Substitutions in a nanobody against a DUF1330 domain-containing protein

The starting design was a 123-residue nanobody (VHH) that sat across a helical stretch of its target, a DUF1330 domain-containing protein, and reached onto the neighbouring strands and loops. All structures and outcomes described here come from computational prediction of the interface, and none was measured.

Target sequence: MSAYVVFTRESTSDAEQMAQYAEKAPLAREGRDLTPLAFYGKFEVLEGSDIEGAVILRFPDMAAAREWYNSPEYQDALQHRLKGANYRVFIIEGLKETV

Starting design: QVQLVETGGGLVQAGGSLRLSCVASGGTISGYYVGWFRQAPGKERDFVAGIDWNGALTYYQDSVKGRFTISRDNAKNTVYLQMNSLKPEDTAVYYCKARDSLVTKGRRSDPVWGRGTLVTVSS

In silico complex, binder last:
């Protein structure tokens, strides 16, 4: 079953750190079986606290999502994101796909 | 393969303005993160400004915030850097760099650099 990594960017405190994250994060996606479904597109907050943007990545399964997150490439990029912004990030298992 | 060419550099007096263009060929940059970097004589190449693939997020070095504006026109395959209120310290070779931010399965995303354009700000 597919897995989805959902990011919401809640606030930004250091734009230069976030620029470095933006430079490095694509390196962690290279060669991996993932599909960006939404990537900082237009959004509308319907309920709850404001956000600055959101990303949804689809992976073939939960294990693939964890492997990406724990990869050396992503962990290197992550250090900049942790310094530069406040996000919520989680993995959720998808429904069984039908043809 | 995507190739980048910077244009718009030149000599300008302090307080003046220039608009740099980063024109892509050999492929579209509509899915690319694009950054401007600069290298002053005897210094390392430093980040200046960046823009995400759809223009929704922009990033600026503190020293240029409020003076420089990055923008993109994906229909023209071009990223711009509007530089206002130029100072002698802005003198450098300016480079654009692009990386496919939406790369997936089976693709490598090596960055592409332009060859640079010289900006000289006289006092």
């Amino acid at each position: 079953m597919s897995a989805y990594v959902v990011f919401t960017r809640e606030s930004t405190s250091d734009a230069e750190q976030m620029a470095q994250y933006a430079e490095k994060a694509p390196l962690a996606r290279e060669g991996r079986d993932l599909t960006p479904l939404a990537f900082y597109g237009k959004f509308e907050v319907l309920e709850g606290s404001d956000i600055e943007g959101a990303v949804i990545l689809r992976f073939p399964d939960m294990a693939a999502a964890r492997e990406w997150y724990n990869s050396p490439e992503y962990q290197d990029a992550l250090q900049h994101r942790l310094k530069g912004a406040n996000y919520r990030v989680f993995i959720i298992e998808g429904l069984k796909e039908t043809v | 393969q995507v190739q980048l060419v910077e244009t718009g550099g030149g000599l300008v007096q302090a307080g003046g303005s220039l608009r740099l263009s980063c024109v892509a060929s050999g492929g579209t940059i509509s899915g690319y993160y694009v950054g401007w970097f600069r290298q002053a004589p005897g210094k390392e190449r430093d980040f200046v400004a960046g823009i995400d693939w759809n223009g929704a997020l922009t990033y600026y070095q503190d020293s240029v915030k409020g003076r420089f504006t990055i923008s993109r026109d994906n229909a023209k395959n071009t990223v711009y850097l509007q530089m206002n209120s130029l100072k002698p310290e802005d003198t450098a070779v300016y480079y654009c760099k692009a990386r496919d931010s939406l790369v997936t399965k089976g693709r490598r995303s090596d960055p592409v650099w332009g060859r640079g354009t010289l900006v000289t700000v006289s006092s």

Residues are numbered sequentially along each chain, without an antibody scheme. The binder's CDR2 lay against target Arg9, Met18, Ala19, Phe39 and Tyr40. Tyr33 in CDR1 and framework residues Phe37 and Phe47 covered the target helix at Ala19, Ala22 and Glu23. CDR3 ran from target Glu23 past the loop at Glu30 to Pro36 and Phe39, with binder Lys97 and Arg99 forming salt bridges to those two glutamates.

The first mutant combined Tyr59→Arg in CDR2 with Ser109→Gly in CDR3. Tyr59 had rested on target Met18 and Ala19, while Ser109 lay against target Glu30 and hydrogen-bonded to it through its own backbone. Predicted binding was diminished, and the starting design stayed. The mutant could not be placed reliably on the target. Losing an aromatic ring against the helix or loosening CDR3 could each have been responsible.

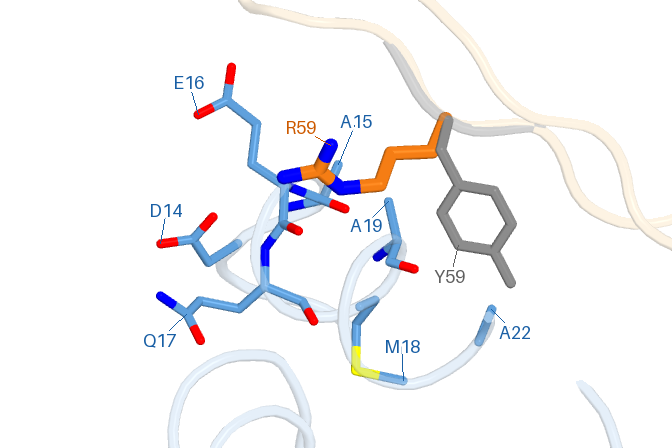
Tyr59→Arg laid onto the earlier design's pose near target Ala15, Met18 and Ala19, with the old side chain gray, the new one orange and target residues blue. Dashes in these pictures mark polar contacts in a single prediction; some don't hold up in repeat predictions, and the text doesn't count them.

Tyr33→Phe removed the hydroxyl from the CDR1 ring that lay against target Ala22 and Glu23. The expected effect on affinity was beneficial, and the substitution was carried forward. Phe33 settled on target Ala19 and Ala22, and binder Tyr59 gained a hydrogen bond to target Arg9. A patch made of alanine methyl groups probably suits a wholly nonpolar ring, since it offers a hydroxyl little in exchange for lost water.

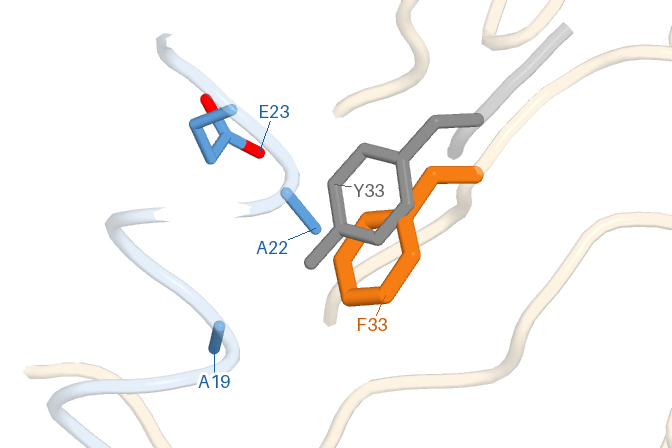
Tyr33→Phe beside target Ala19, Ala22 and Glu23.

Arg107→Glu reversed the charge of a CDR3 residue that by then only grazed target Glu30 and Gly31. The modelled complex was about as tight as that of the best design so far, and Arg107 was retained. Glu107 hardly reached target Glu30, while nearby CDR3 residues lost some packing and rearranged their hydrogen bonds to the target backbone. The side chain was probably too peripheral for its charge to matter.

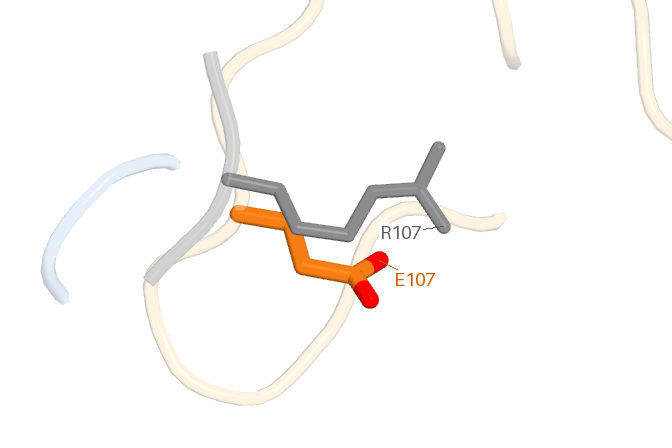
Arg107→Glu, with no target residue close enough to be drawn.

Leu102→Phe changed a CDR3 residue that leaned on target Phe39. The prediction pointed to a gain in affinity, and Phe102 was kept. The ring contacted both Pro36 and Phe39 of the target. Binder Thr104 also gained packing on target Leu34 and a backbone hydrogen bond with target Gly31, although Ser109 lost its bond to target Glu30. Proline and phenylalanine are both good partners for an aromatic face, so the larger side chain likely covered this patch more fully.

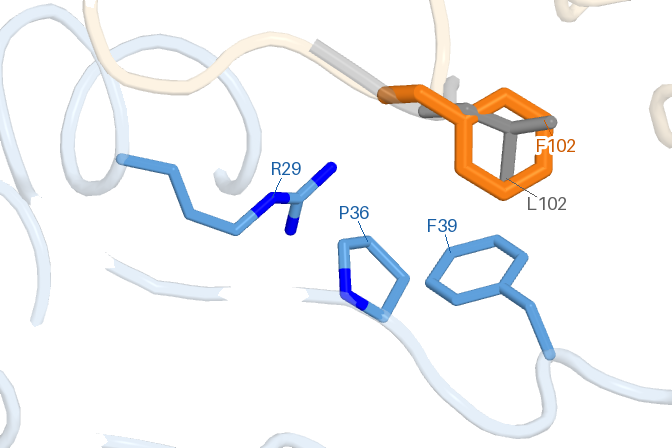
Leu102→Phe with target Arg29, Pro36 and Phe39.

Thr104→Lys replaced the CDR3 threonine that sat on target Leu34 and Pro36 and bonded to the backbone of Gly31. Carrying it, the binder was impaired in predicted binding relative to the best design so far, and it was dropped. Lys104 found no lasting contact. The backbone bond from binder Lys105 to target Arg32 disappeared, as did a salt bridge from binder Arg108 to target Glu30. A long, charged side chain probably fitted this nonpolar spot poorly and unsettled its neighbours.

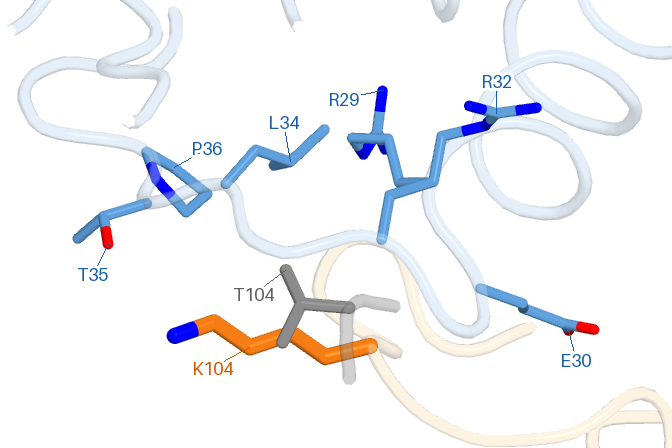
Thr104→Lys near target Glu30, Arg32, Leu34 and Pro36.

Ala56→Leu enlarged a CDR2 residue that only brushed target Tyr40. Following this substitution, the target was expected to be bound better than by the best design so far, and Leu56 was adopted. It lay against target Gly41 and Lys42, with no other contacts changing. The leucine apparently reached loop surface beyond the range of alanine, where glycine allows a close approach and lysine offers a hydrocarbon stem.

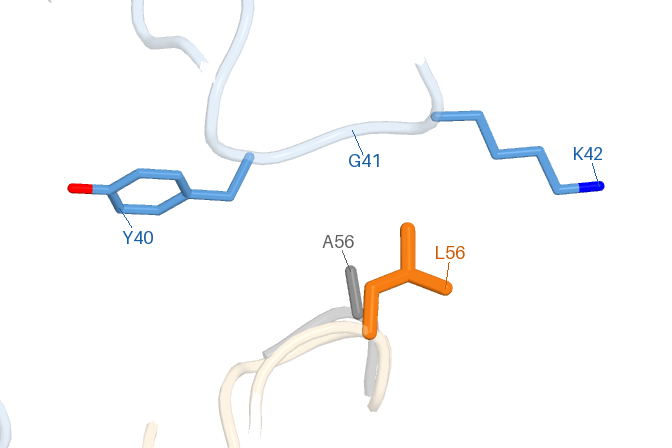
Ala56→Leu beside target Tyr40, Gly41 and Lys42.

Thr104→Ile and Arg108→Lys were made together in CDR3. Thr104 had contacted target Gly31, Leu34 and Pro36, and Arg108 had lain against target Glu30 in a salt bridge. Computed binding was diminished, and neither was kept. Ile104 only skimmed target Arg29, Leu34 and Pro36 and lacked the backbone bond, while Lys108 scarcely met Glu30. Both sites loosened, so the loss could not be assigned to either alone.

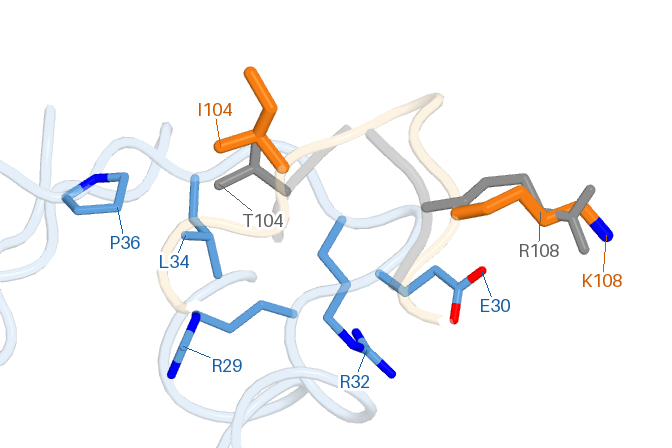
Thr104→Ile and Arg108→Lys with target Arg29, Glu30, Leu34 and Pro36.

Leu57→Ile altered the CDR2 residue lying against target Arg9 and Tyr40. The predicted effect on affinity was detrimental, so Leu57 stayed. Ile57 held on to Tyr40 but not Arg9, and binder Lys105 came away from target Arg32. Isoleucine branches closer to the backbone, and in these surroundings that shape seemed less able to span both target residues.

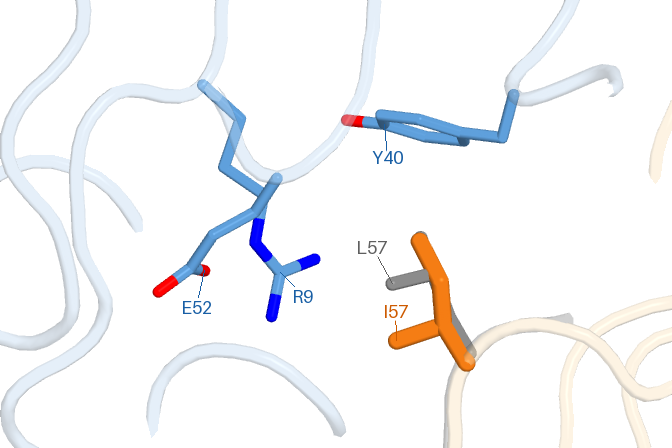
Leu57→Ile with target Arg9, Tyr40 and Glu52.

Asp52→Ser was paired with Tyr59→Phe in CDR2. Asp52 had made only glancing contact with target Tyr40, whereas Tyr59 hydrogen-bonded to target Arg9 and rested on Arg9, Ala15 and Met18. The complex was predicted to be far less tight than with the best design so far, and the pair was discarded. Ser52 had no stable contact, and Phe59 retained only target Met18. The missing hydroxyl was a plausible cause, although this mutant did not separate the two substitutions.

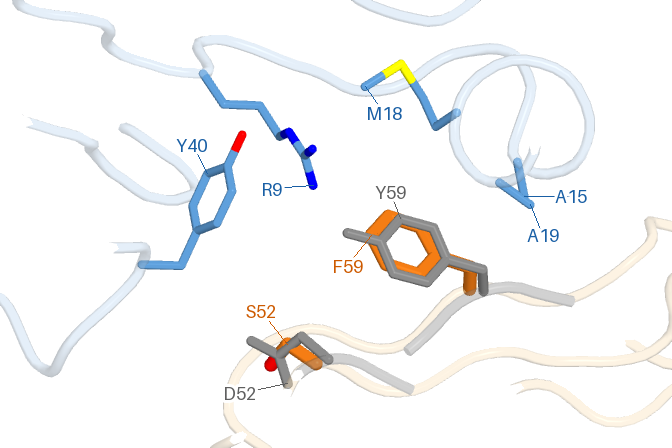
Tyr59→Phe and Asp52→Ser with target Arg9, Ala15, Met18 and Tyr40.

Trp53→Tyr in CDR2 came with Pro111→Leu in CDR3. Trp53 had lain on target Phe39 and hydrogen-bonded to its backbone, while Pro111 had no consistent contact with the target. The prediction read as a gain in affinity, and both were carried forward. Tyr53 made the same contacts as tryptophan, and Leu111 stayed off the target. Elsewhere, binder Gln61 and Ser109 gained hydrogen bonds to target Glu16 and Glu30, respectively, while binder Arg99 gained packing on target Leu27 and lost a salt bridge to Glu23. Contacts at the substituted positions did not explain the gain.

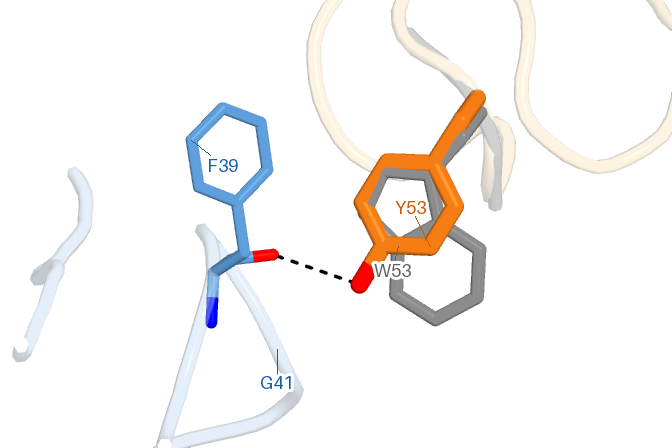
Trp53→Tyr beside target Phe39 and Gly41.

Arg108→Lys was then made alone, at a point when the arginine only lightly touched target Glu30. Carrying it, the binder was essentially unchanged in predicted binding, and Arg108 remained. Lys108 pressed against Glu30, but binder Ser109 lost its packing there, among other small shifts. Either positive side chain seemed acceptable beside this glutamate.

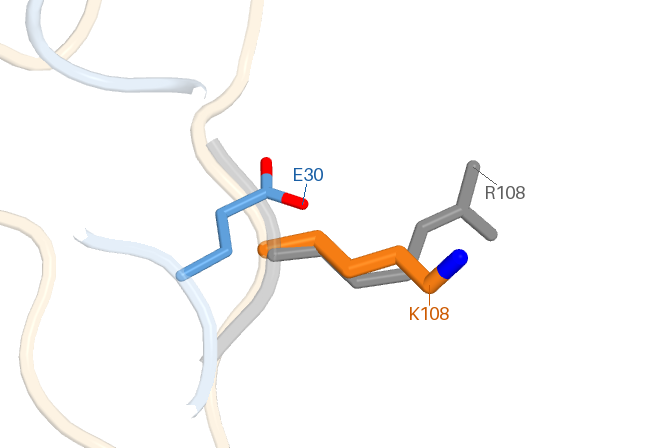
Arg108→Lys beside target Glu30.

Lys97→Asn and Asp100→Leu removed two charges from CDR3. Lys97 had formed a salt bridge with target Glu23, and Asp100 had just reached target Pro26. Following these substitutions, the target was expected to be bound far worse than by the best design so far, and both were dropped. Asn97 made a hydrogen bond to Glu23, and Leu100 remained marginal to the interface. Trading a charge pair for a neutral bond was the likelier cause, though an effect of Leu100 on loop shape could not be excluded.

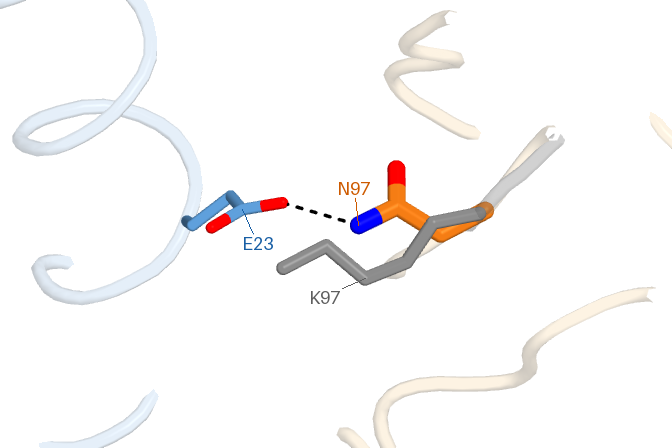
Lys97→Asn beside target Glu23.

Leu57→Pro returned to the CDR2 position that contacted target Arg9 and Tyr40. Predicted binding was greatly diminished, and the mutant was set aside. No dependable pose emerged from which to read new contacts. Proline lacks a backbone amide hydrogen and restricts the chain's angles, so it may have distorted CDR2 as well as removing the leucine's reach.

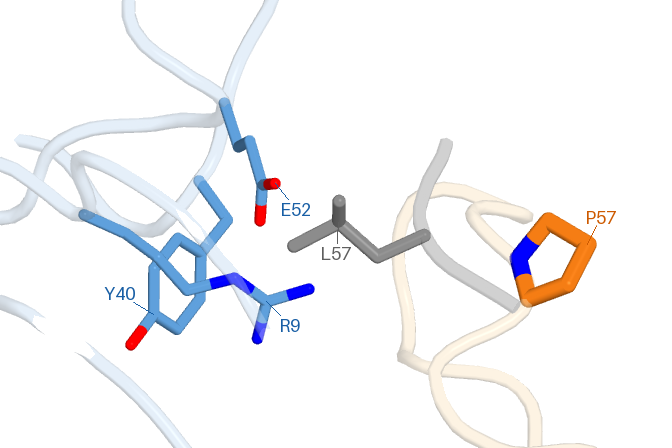
Leu57→Pro laid onto the earlier design's pose near target Arg9, Tyr40 and Glu52.

Tyr59→Phe was next made by itself. The tyrosine had hydrogen-bonded to target Arg9 and lain against Arg9, Ala15 and Met18. The computed effect on affinity was strongly detrimental, and Tyr59 stayed. Phe59 still contacted Ala15 and Met18 but lost both interactions with Arg9. Because only the hydroxyl was removed, its bond to the arginine was probably an important anchor. The same chemical change had helped at binder position 33, where the ring faced alanines.

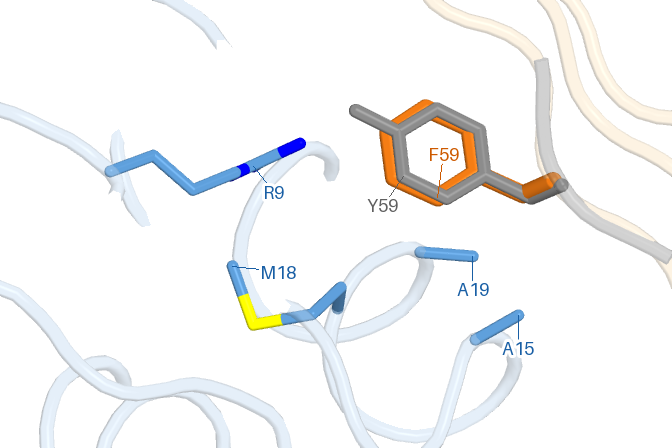
Tyr59→Phe with target Arg9, Ala15, Met18 and Ala19.

Leu57→Ile was tried again, now in the design containing Tyr53 and Leu111, where the leucine still touched target Arg9 and Tyr40. The modelled complex was less tight than that of the best design so far, and the substitution was not kept. Ile57 again retained only Tyr40, and binder Gln61 lost its bond to target Glu16. The repeat supported the idea that this position needed to reach Arg9.

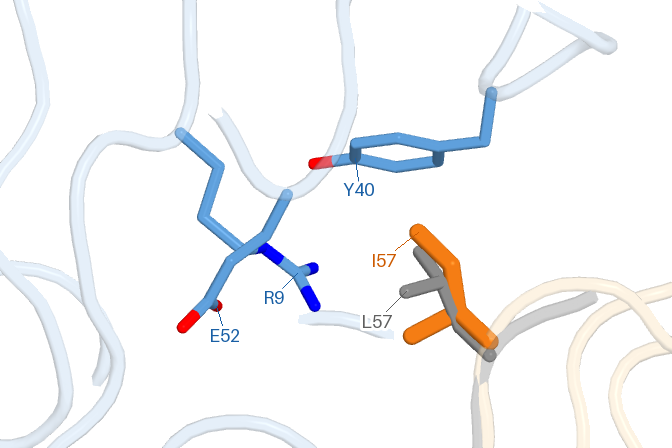
Leu57→Ile near target Arg9, Tyr40 and Glu52.

Arg99→Gln with Asp100→Arg in effect moved an arginine one place along CDR3. Arg99 had hydrogen-bonded to the backbone of target Glu23 and stretched over Glu23, Pro26 and Leu27, while Asp100 only grazed Pro26. The prediction indicated a large loss in affinity, and neither was retained. Gln99 kept only the packing on Glu23, and Arg100 hardly met the target. The arginine's value probably lay in its placement along the helix, although the substitutions were not tested separately.

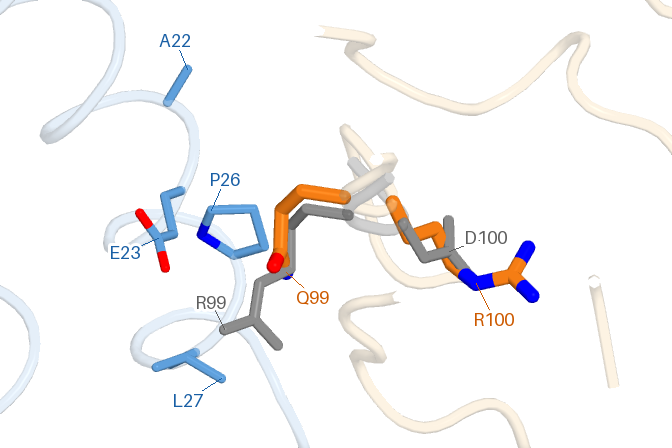
Arg99→Gln and Asp100→Arg with target Ala22, Glu23, Pro26 and Leu27.

Gly106→Leu added a side chain where CDR3 passed lightly by target Gly31. Carrying it, the binder was severely impaired in predicted binding, and Gly106 stayed. The mutant's position on the target was too uncertain to interpret. The loop may have needed backbone angles that favor glycine, or may have had no room for leucine.

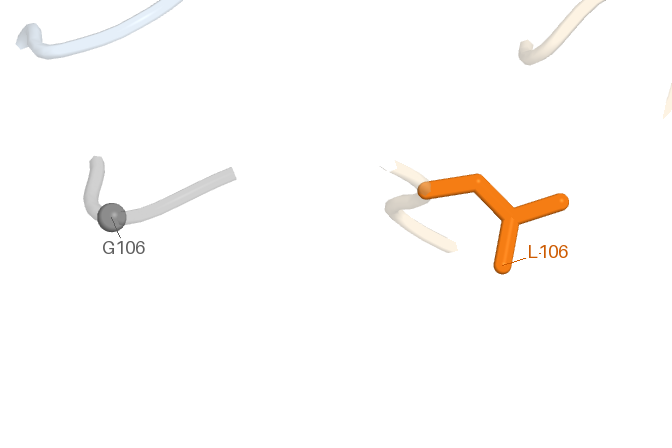
Gly106→Leu laid onto the earlier design's pose, with no target residue close enough to be drawn.

Asp52→Met was combined with Leu57→Ile in CDR2. Asp52 had only brushed target Ala22 and Tyr40, and Leu57 had rested on target Arg9 and Tyr40. Following these substitutions, the target was expected to be bound better than by the best design so far, and both were kept. Met52 lay against Tyr40, and Ile57 now contacted both Arg9 and Tyr40. Binder Tyr59 also gained contact with target Ala19, and several CDR3 contacts shifted. Since Ile57 alone had twice been unfavorable, Met52 probably made the difference, through its own nonpolar contact or by helping to seat the isoleucine.

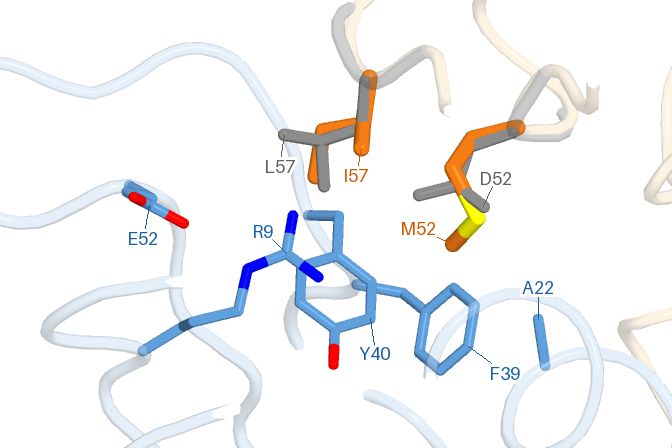
Leu57→Ile and Asp52→Met with target Arg9, Ala22, Phe39 and Tyr40.

That mutant was the best design overall, with a confidently modelled interface and far better predicted binding than the start. It carried Tyr33→Phe, Asp52→Met, Trp53→Tyr, Ala56→Leu, Leu57→Ile, Leu102→Phe and Pro111→Leu.

Final design: QVQLVETGGGLVQAGGSLRLSCVASGGTISGYFVGWFRQAPGKERDFVAGIMYNGLITYYQDSVKGRFTISRDNAKNTVYLQMNSLKPEDTAVYYCKARDSFVTKGRRSDLVWGRGTLVTVSS

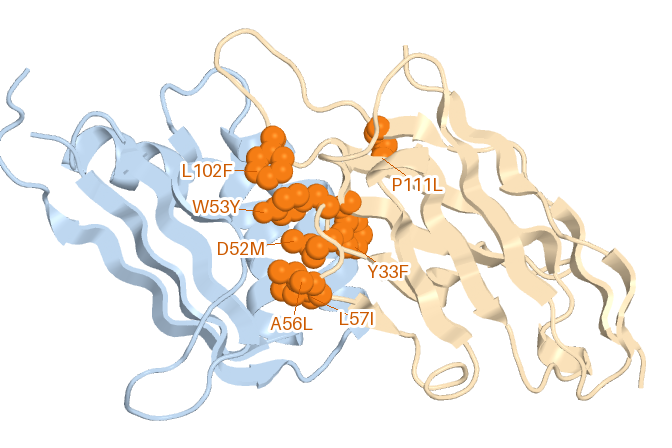
The whole final complex, with the target pale blue, the binder pale orange and the side chains that differ from the start as orange spheres.

Against this target, the predictions favored broad nonpolar coverage around a few precisely placed polar groups. The coverage came from binder Phe33 on target Ala19 and Ala22, Phe102 on target Pro36 and Phe39, Leu56 on target Gly41 and Lys42, and Met52 on target Tyr40. Binder position 57 did best with an aliphatic side chain touching both Arg9 and Tyr40 of the target, which isoleucine managed only alongside Met52. At binder position 53, either tyrosine or tryptophan supplied a ring and a hydrogen bond for target Phe39.

The favored polar groups were the binder's Tyr59 hydroxyl at target Arg9 and, on the less direct evidence of double mutants, Lys97 paired with target Glu23 and Arg99 laid along the target helix. The predictions argued against removing these, against proline at binder position 57, and against lysine in place of Thr104 or leucine in place of Gly106. The substitutions made singly at binder positions 107 and 108 were tolerated but brought no predicted gain.